Interviewer: The target is a DUF6922 domain-containing protein from the Microgenomates group, with this sequence: MRSSQNKIPPFLQGVLWSTKIENLDPRDDKIYIINQVLSYGSLSMIKWLFQTYPKETICDVFLHHPIKDYFPSRFNLVKNYLLKLENRNLDPKSYVKNIPRNFR

The starting nanobody, numbered sequentially along its chain, is: EVQLVESGGGLVQPGGSLRLSCAASGFTSSSDYMSWVRQAPGKGLEWVSYITDGSGTTNYADSVKGRFTISRDNSKNTLYLQMNSLRAEDTASYYCARIFDTGSYQIVWGQGTLVTVSS

This is the structural model for those sequences.
Amino acid sequence: MRSSQNKIPPFLQGVLWSTKIENLDPRDDKIYIINQVLSYGSLSMIKWLFQTYPKETICDVFLHHPIKDYFPSRFNLVKNYLLKLENRNLDPKSYVKNIPRNFR
Amino acid sequence: EVQLVESGGGLVQPGGSLRLSCAASGFTSSSDYMSWVRQAPGKGLEWVSYITDGSGTTNYADSVKGRFTISRDNSKNTLYLQMNSLRAEDTASYYCARIFDTGSYQIVWGQGTLVTVSS
Repeated sequence: MRSSQNKIPPFLQGVLWSTKIENLDPRDDKIYIINQVLSYGSLSMIKWLFQTYPKETICDVFLHHPIKDYFPSRFNLVKNYLLKLENRNLDPKSYVKNIPRNFR
Repeated sequence: EVQLVESGGGLVQPGGSLRLSCAASGFTSSSDYMSWVRQAPGKGLEWVSYITDGSGTTNYADSVKGRFTISRDNSKNTLYLQMNSLRAEDTASYYCARIFDTGSYQIVWGQGTLVTVSS
């Protein structure tokens, strides 16, 4: 069944905190993995993500299975730079973690 | 293989200016998207600015708008970030990034250049 399946690299554990890495499958858990790396991942984790999944798959998860965990600048990075979706009208309320009115 | 080398970082007082450069080597590319990202000590990655190859469209994080200017010189394969009115919160390692879409999606970043804004 898991023919070419390699383990998810241990360095991803820092953003995949809901369970241990050995309990994750890149195919079955792709929505969770993609969302966590896009919203919290380091540069190295983002590079691994695009080497592991086709851009089209990453884009589909971003568009159709959003999580509300992004800081505004991270949302802009992912939408406009990584996925080249600057011409898409997306509602930030579906992505941006909090739009604080005023915090000290 | 493509390598990106950032330079121009250093220690500067608040209100000062720095100009960062990012030179690409290894091959000439028609890369479409170039970006600056930064990471403050102990903090997560923050996008700063990008510029598109085609239209030359620029975009900036709200935290740097009006103070930073991204530009590129395609003849020298170099990306620049002019940083003015620097603040302590701009202290970070700054990385340039380029995306190559030549049939497969490739993202390349450099090793970074440190900017410290401190009195």

Designer: All structures and binding effects here are predicted by computer, not measured at the bench.

Interviewer: The first step changes the binder by Ser35→Arg + Tyr105→Ile. What happens?

Designer: Ser35, in CDR1, rests against target Tyr81. Tyr105, in CDR3, contacts target Phe50, Lys55, Leu82 and Lys84 and hydrogen-bonds to the Leu82 backbone. The calculation disfavors the pair and finds no reliable binding pose. Arginine may crowd Tyr81, and isoleucine lacks tyrosine's hydroxyl, but either could be responsible.

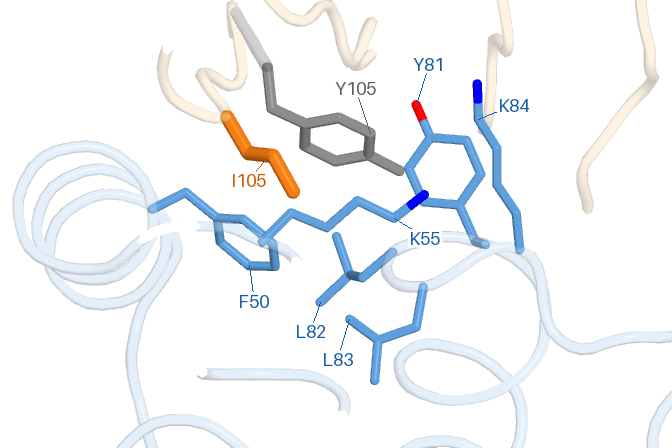
Tyr105→Ile, overlaid on the earlier pose, near target Phe50, Lys55, Leu82 and Lys84, with the old side chain gray, the new one orange and target residues blue. Dashes in these pictures mark polar contacts in a single prediction; the text goes by what most predictions agree on, which may be fewer bonds.

Interviewer: What about Tyr50→Asn in the binder's CDR2?

Designer: Tyr50 lies against target Asn80 and Tyr81. The change is disfavored, leaving the docking uncertain. Asparagine is probably too small to replace the ring's surface.

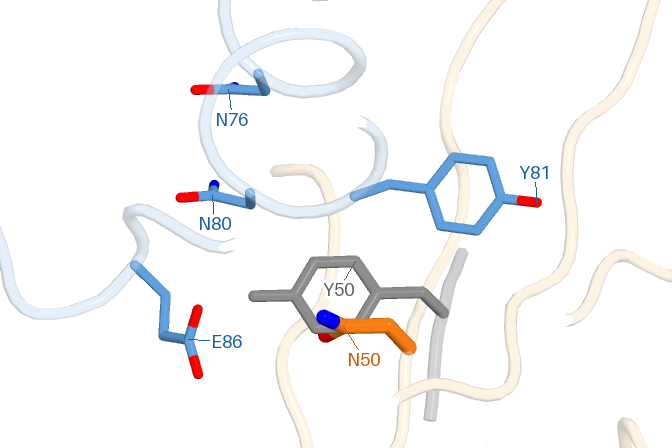
Tyr50→Asn beside target Asn80 and Tyr81.

Interviewer: And Gln106→Arg in CDR3?

Designer: Gln106 has no consistent contact with the target. The calculation is indifferent, so the parent sequence stays. Arginine finds no lasting partner either, which likely explains the tie.

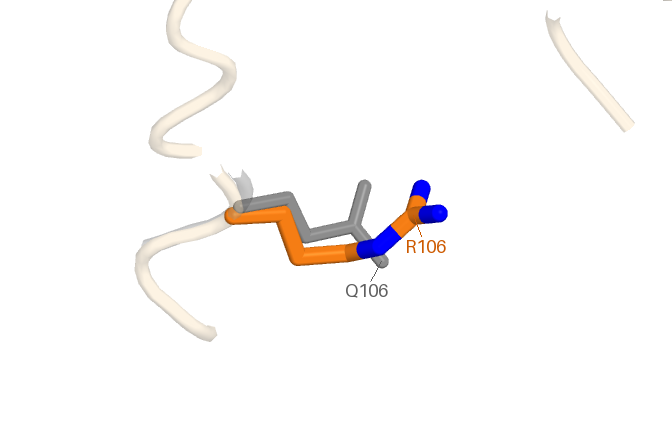
Gln106→Arg, with no target residue near enough to draw.

Interviewer: How does Asn59→Gln fare in CDR2?

Designer: Asn59 also lacks a steady target contact. The change is neither favored nor disfavored, and is not kept. The longer glutamine just grazes target Asn80, apparently too lightly to matter.

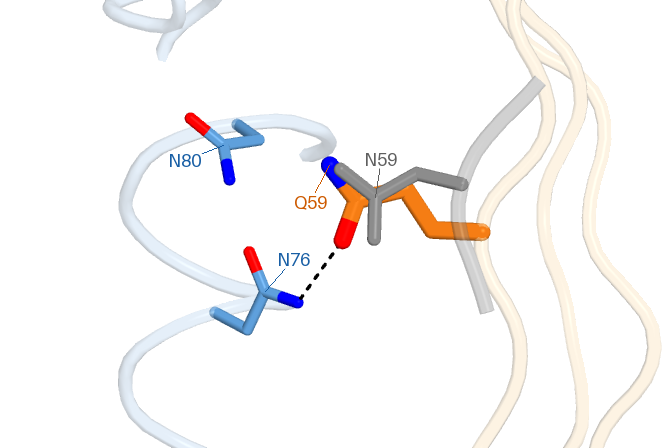
Asn59→Gln near target Asn76 and Asn80.

Interviewer: What does Ile107→Asn do in CDR3?

Designer: Ile107 sits against target Phe50. Asparagine is disfavored by the calculation, and no dependable pose emerges. A polar amide is presumably a poor substitute for hydrocarbon against that ring.

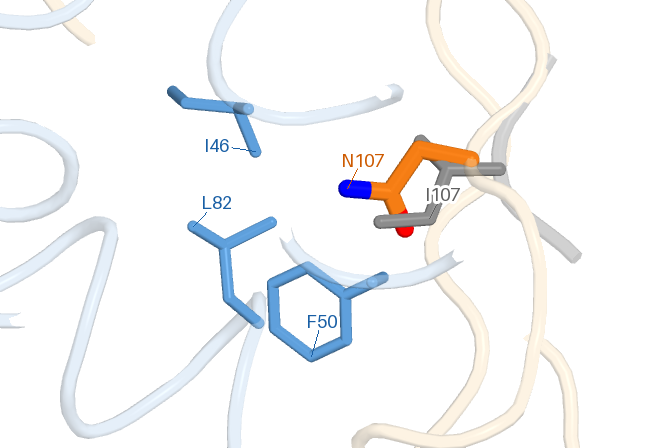
Ile107→Asn, overlaid on the earlier pose, with target Ile46, Phe50 and Leu82.

Interviewer: Next is Asp32→Glu + Asp101→Thr.

Designer: These binder aspartates, in CDR1 and CDR3, each brush target Lys84. The pair is disfavored, with no trustworthy complex. Losing a negative charge near the lysine could matter, but such light contacts explain little, and the changes cannot be separated.

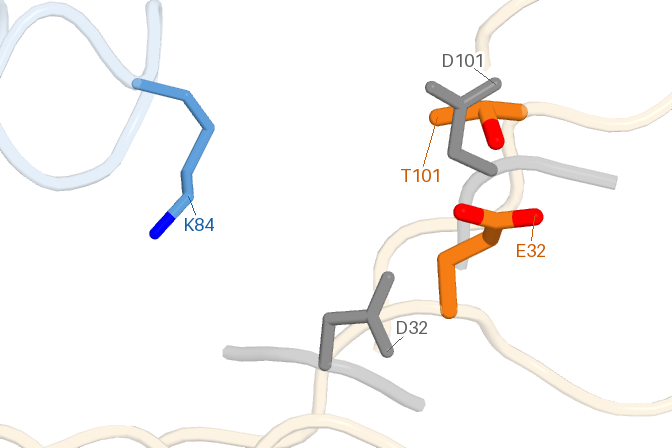
Asp32→Glu + Asp101→Thr around target Lys84.

Interviewer: What about Tyr105→Trp?

Designer: Binder Tyr105 spans target Phe50, Leu82 and the two lysines. The calculation disfavors tryptophan and cannot place the binder with confidence. Aromatic character alone seems insufficient, perhaps because the larger ring cannot reproduce tyrosine's fit and its bond to the Leu82 backbone.

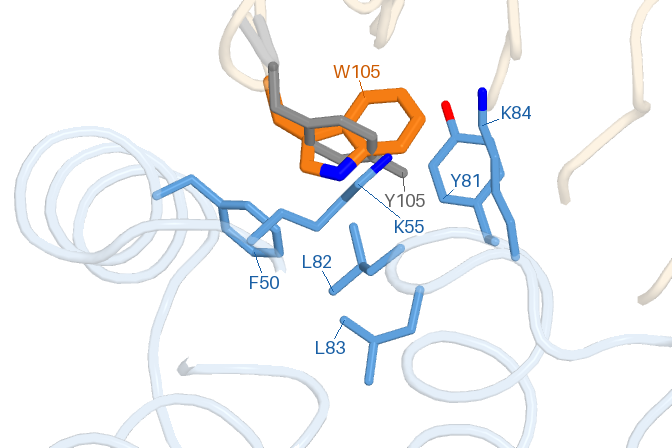
Tyr105→Trp among target Phe50, Lys55, Leu82 and Lys84.

Interviewer: And Tyr105→Leu?

Designer: This replaces the same ring and hydroxyl. It too is disfavored, again without a settled pose. Leucine is hydrophobic, but it is shorter and its side chain cannot hydrogen-bond, which may be the cost.

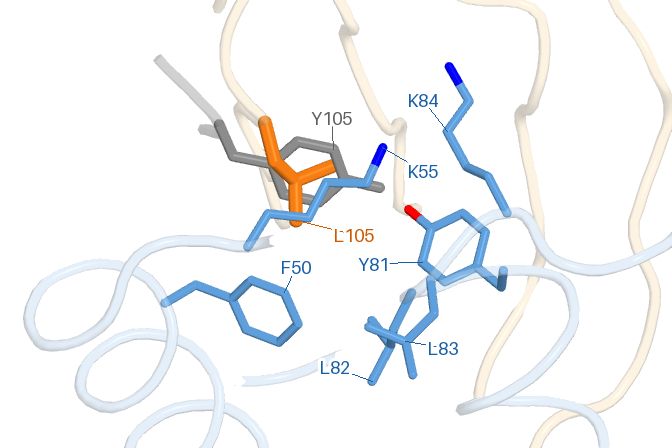
Tyr105→Leu facing target Phe50, Lys55, Leu82 and Lys84.

Interviewer: How about Asp32→Val + Ser35→Val in CDR1?

Designer: Asp32 skims target Lys84, and Ser35 meets target Tyr81. The calculation disfavors the combination, and its docking is unreliable. The lost charge or the added branching beside Tyr81 might be responsible.

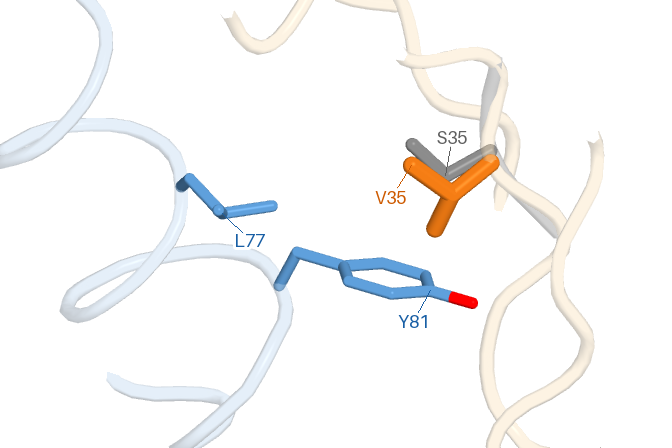
Ser35→Val, overlaid on the earlier pose, near target Leu77 and Tyr81.

Interviewer: What comes of Ile99→His in CDR3?

Designer: Ile99 nestles against target Tyr81 and Leu82. Histidine is disfavored, yielding no convincing pose. Its flat, polar ring probably suits this hydrophobic spot less well than isoleucine does.

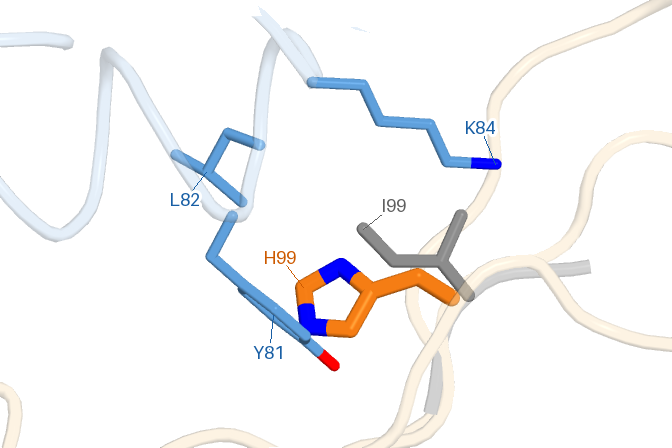
Ile99→His, overlaid on the earlier pose, beside target Tyr81, Leu82 and Lys84.

Interviewer: And Ala97→Leu, at the base of CDR3?

Designer: Ala97 touches target Tyr81 and hydrogen-bonds to it through the binder's backbone. The change is favored by the calculation and enters the parent sequence. Leucine retains both interactions and reaches target Leu43, while the backbone of binder Tyr33 gains a bond to Tyr81. Binder Val37 loses Leu43, however, and Tyr105 loses Lys84. The benefit may lie in a resettling of the interface around Tyr81.

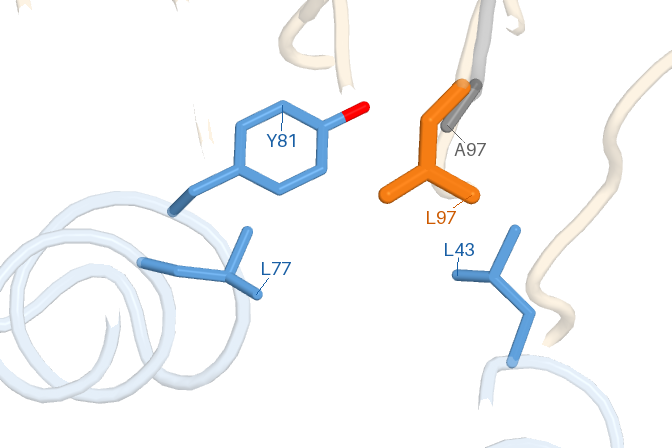
Ala97→Leu with target Leu43, Leu77 and Tyr81.

Interviewer: From there, what does Tyr33→Arg + Ile99→Phe do?

Designer: Tyr33, in CDR1, contacts target Tyr81, Lys84 and Glu86, with hydrogen bonds to Tyr81 and Glu86. Ile99 meets Tyr81 and Leu82. The calculation strongly disfavors the pair, and no credible pose remains. Arginine could be repelled by Lys84, or phenylalanine could crowd Tyr81.

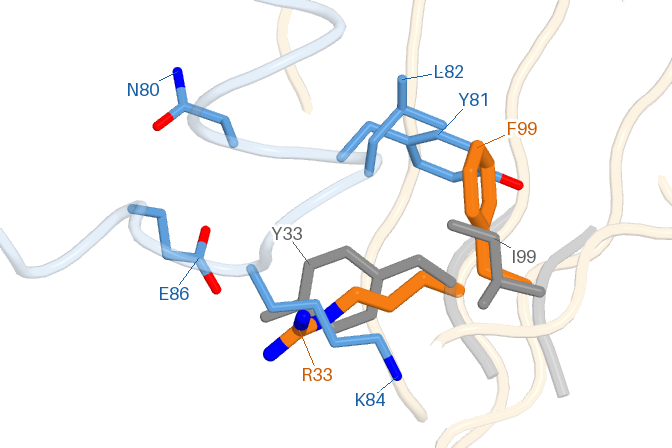
Tyr33→Arg + Ile99→Phe, overlaid on the earlier pose, near target Tyr81, Leu82, Lys84 and Glu86.

Interviewer: What about Leu97→Gly?

Designer: Binder Leu97 leans on target Leu43 and Tyr81, with its backbone bonded to Tyr81. Glycine is favored and becomes part of the parent sequence. The backbone bond survives, and binder Val37 and Tyr105 recover Leu43 and Lys84. Framework Trp109 gives up target Ser44 and Lys47 but gains a bond to the Leu43 backbone. Since both leucine and glycine improve on alanine, size alone is no explanation. The backbone bond and the seating of neighboring residues probably matter more.

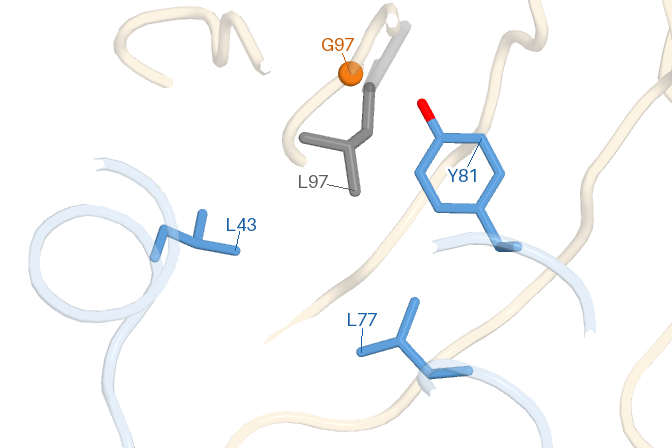
Leu97→Gly near target Leu43, Leu77 and Tyr81.

Interviewer: Next comes Ile99→Trp + Tyr105→Gln.

Designer: Ile99 covers target Tyr81 and Leu82, while Tyr105 contacts Phe50, Lys55 and Lys84 and bonds to the Leu82 backbone. This step is heavily disfavored. Tryptophan lies against Phe50 and Tyr81, and glutamine contacts Lys55 and bonds to its backbone. Neither holds Leu82, and binder Tyr50 and Ile107 lose Tyr81 and Phe50, respectively. Together the changes seem to unseat the hydrophobic packing.

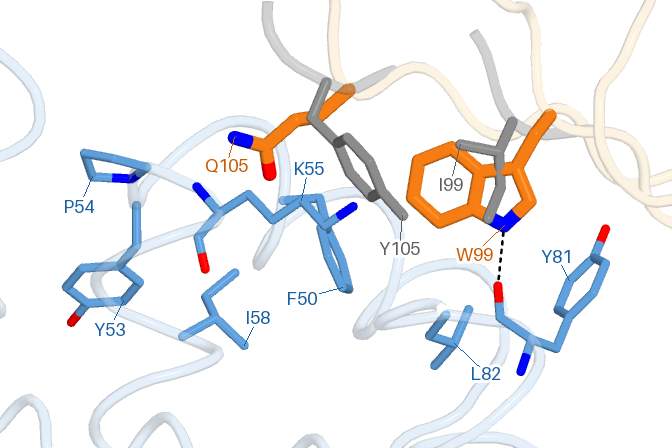
Ile99→Trp + Tyr105→Gln with target Phe50, Lys55, Tyr81 and Leu82.

Interviewer: And Tyr50→Arg?

Designer: Binder Tyr50 rests on target Asn80 and Tyr81. The calculation disfavors arginine, which only brushes Asn80 and Glu86. Binder Asp32 gains a salt bridge to Lys84 and Trp109 reaches Leu82, yet these do not compensate. As with asparagine, the missing ring against Tyr81 is the likely cost.

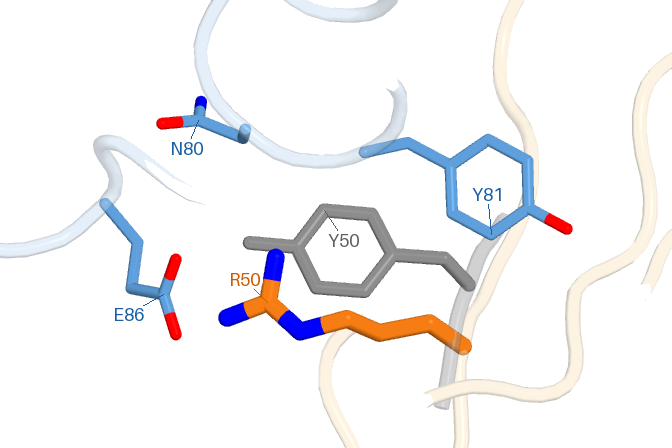
Tyr50→Arg near target Asn80, Tyr81 and Glu86.

Interviewer: How does Tyr105→Leu fare now that the parent sequence has Gly97?

Designer: Tyr105 still touches target Phe50, Lys55 and Lys84 and bonds to the Leu82 backbone. Leucine is strongly disfavored. It keeps Phe50 and Lys55 but loses Lys84 and the bond, and binder Tyr50 slips off Tyr81. This suggests that Tyr105 helps position the wider interface.

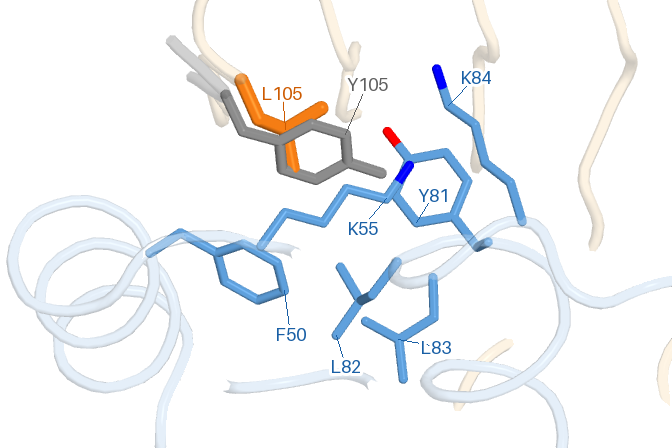
Tyr105→Leu among target Phe50, Lys55, Leu82 and Lys84.

Interviewer: And Tyr105→Arg?

Designer: The same tyrosine contacts are at stake. The change is disfavored by the calculation, though less than leucine. Arginine preserves them all, including the hydrogen bond, and binder Asp101 gains a salt bridge to target Lys55. But its positive charge sits close to Lys55 and Lys84, and repulsion probably offsets the good fit.

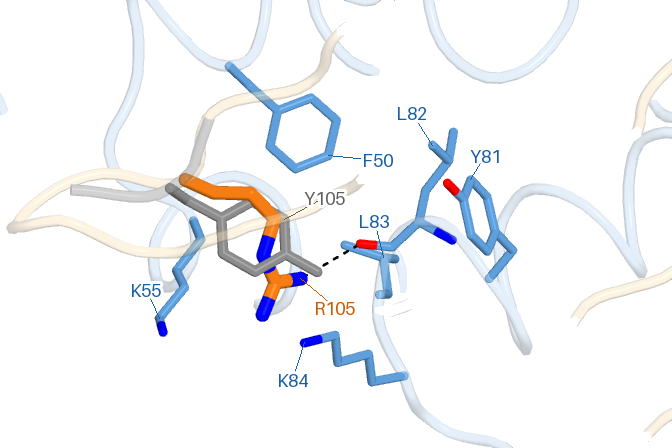
Tyr105→Arg with target Phe50, Lys55, Leu82 and Lys84.

Interviewer: What about Ser35→Met + Gln106→Arg?

Designer: Binder Ser35 now both touches and hydrogen-bonds to target Tyr81, while Gln106 has no regular partner. The calculation strongly favors the pair, and both are kept. Methionine only grazes Tyr81 and Leu82, but arginine bonds to the target's Phe50 backbone and lies along Gln51. Binder Asp32 forms a salt bridge with Lys84, and Leu45 bonds through its backbone to target Ser73. Binder Tyr33 gives up Glu86 and its packing against Tyr81, bonding to the Tyr81 backbone instead.

Gln106→Arg alone made no appreciable difference on the starting sequence, so its new contacts may depend on Met35, Gly97 or both. Neither change can take sole credit.

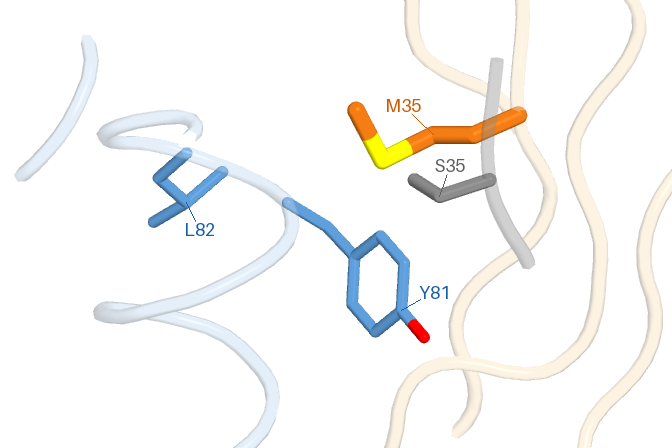
Ser35→Met beside target Tyr81 and Leu82.

Interviewer: Which design comes out best overall?

Designer: That one, carrying Ser35→Met + Ala97→Gly + Gln106→Arg. It has a confidently predicted interface and is strongly favored over the start. Its sequence is: EVQLVESGGGLVQPGGSLRLSCAASGFTSSSDYMMWVRQAPGKGLEWVSYITDGSGTTNYADSVKGRFTISRDNSKNTLYLQMNSLRAEDTASYYCGRIFDTGSYRIVWGQGTLVTVSS

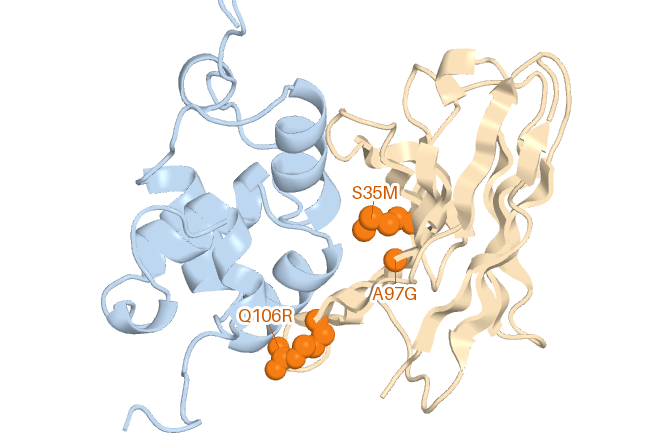
The final complex, with the target pale blue, the binder pale orange and side chains that differ from the start as orange spheres.

Interviewer: So what does this target want from a binder?

Designer: The predictions favor covering its hydrophobic helical surface with both framework and loops. In the final model, binder Val37, Leu45, Tyr95 and Trp109 gather around target Leu43, and Trp47 covers Leu77 and Tyr81, though none of these binder positions was varied.

In the binder's loops, the predictions favor tyrosine at 50 against target Tyr81, isoleucine at 107 against Phe50, and isoleucine at 99, which ends up against Lys84. Position 105 appears to need an uncharged ring that can also bond to the Leu82 backbone, and no replacement tried matches tyrosine. Glycine is the preferred residue tried at 97, and Met35 and Arg106 are favored together on that background. Asp32 and Tyr33 complete the modelled contacts around Lys84.

The changes to avoid, by these predictions, are polar replacements at 50, 99 or 107, loss of the hydrogen bond at 105, and a positive charge there between the target's lysines.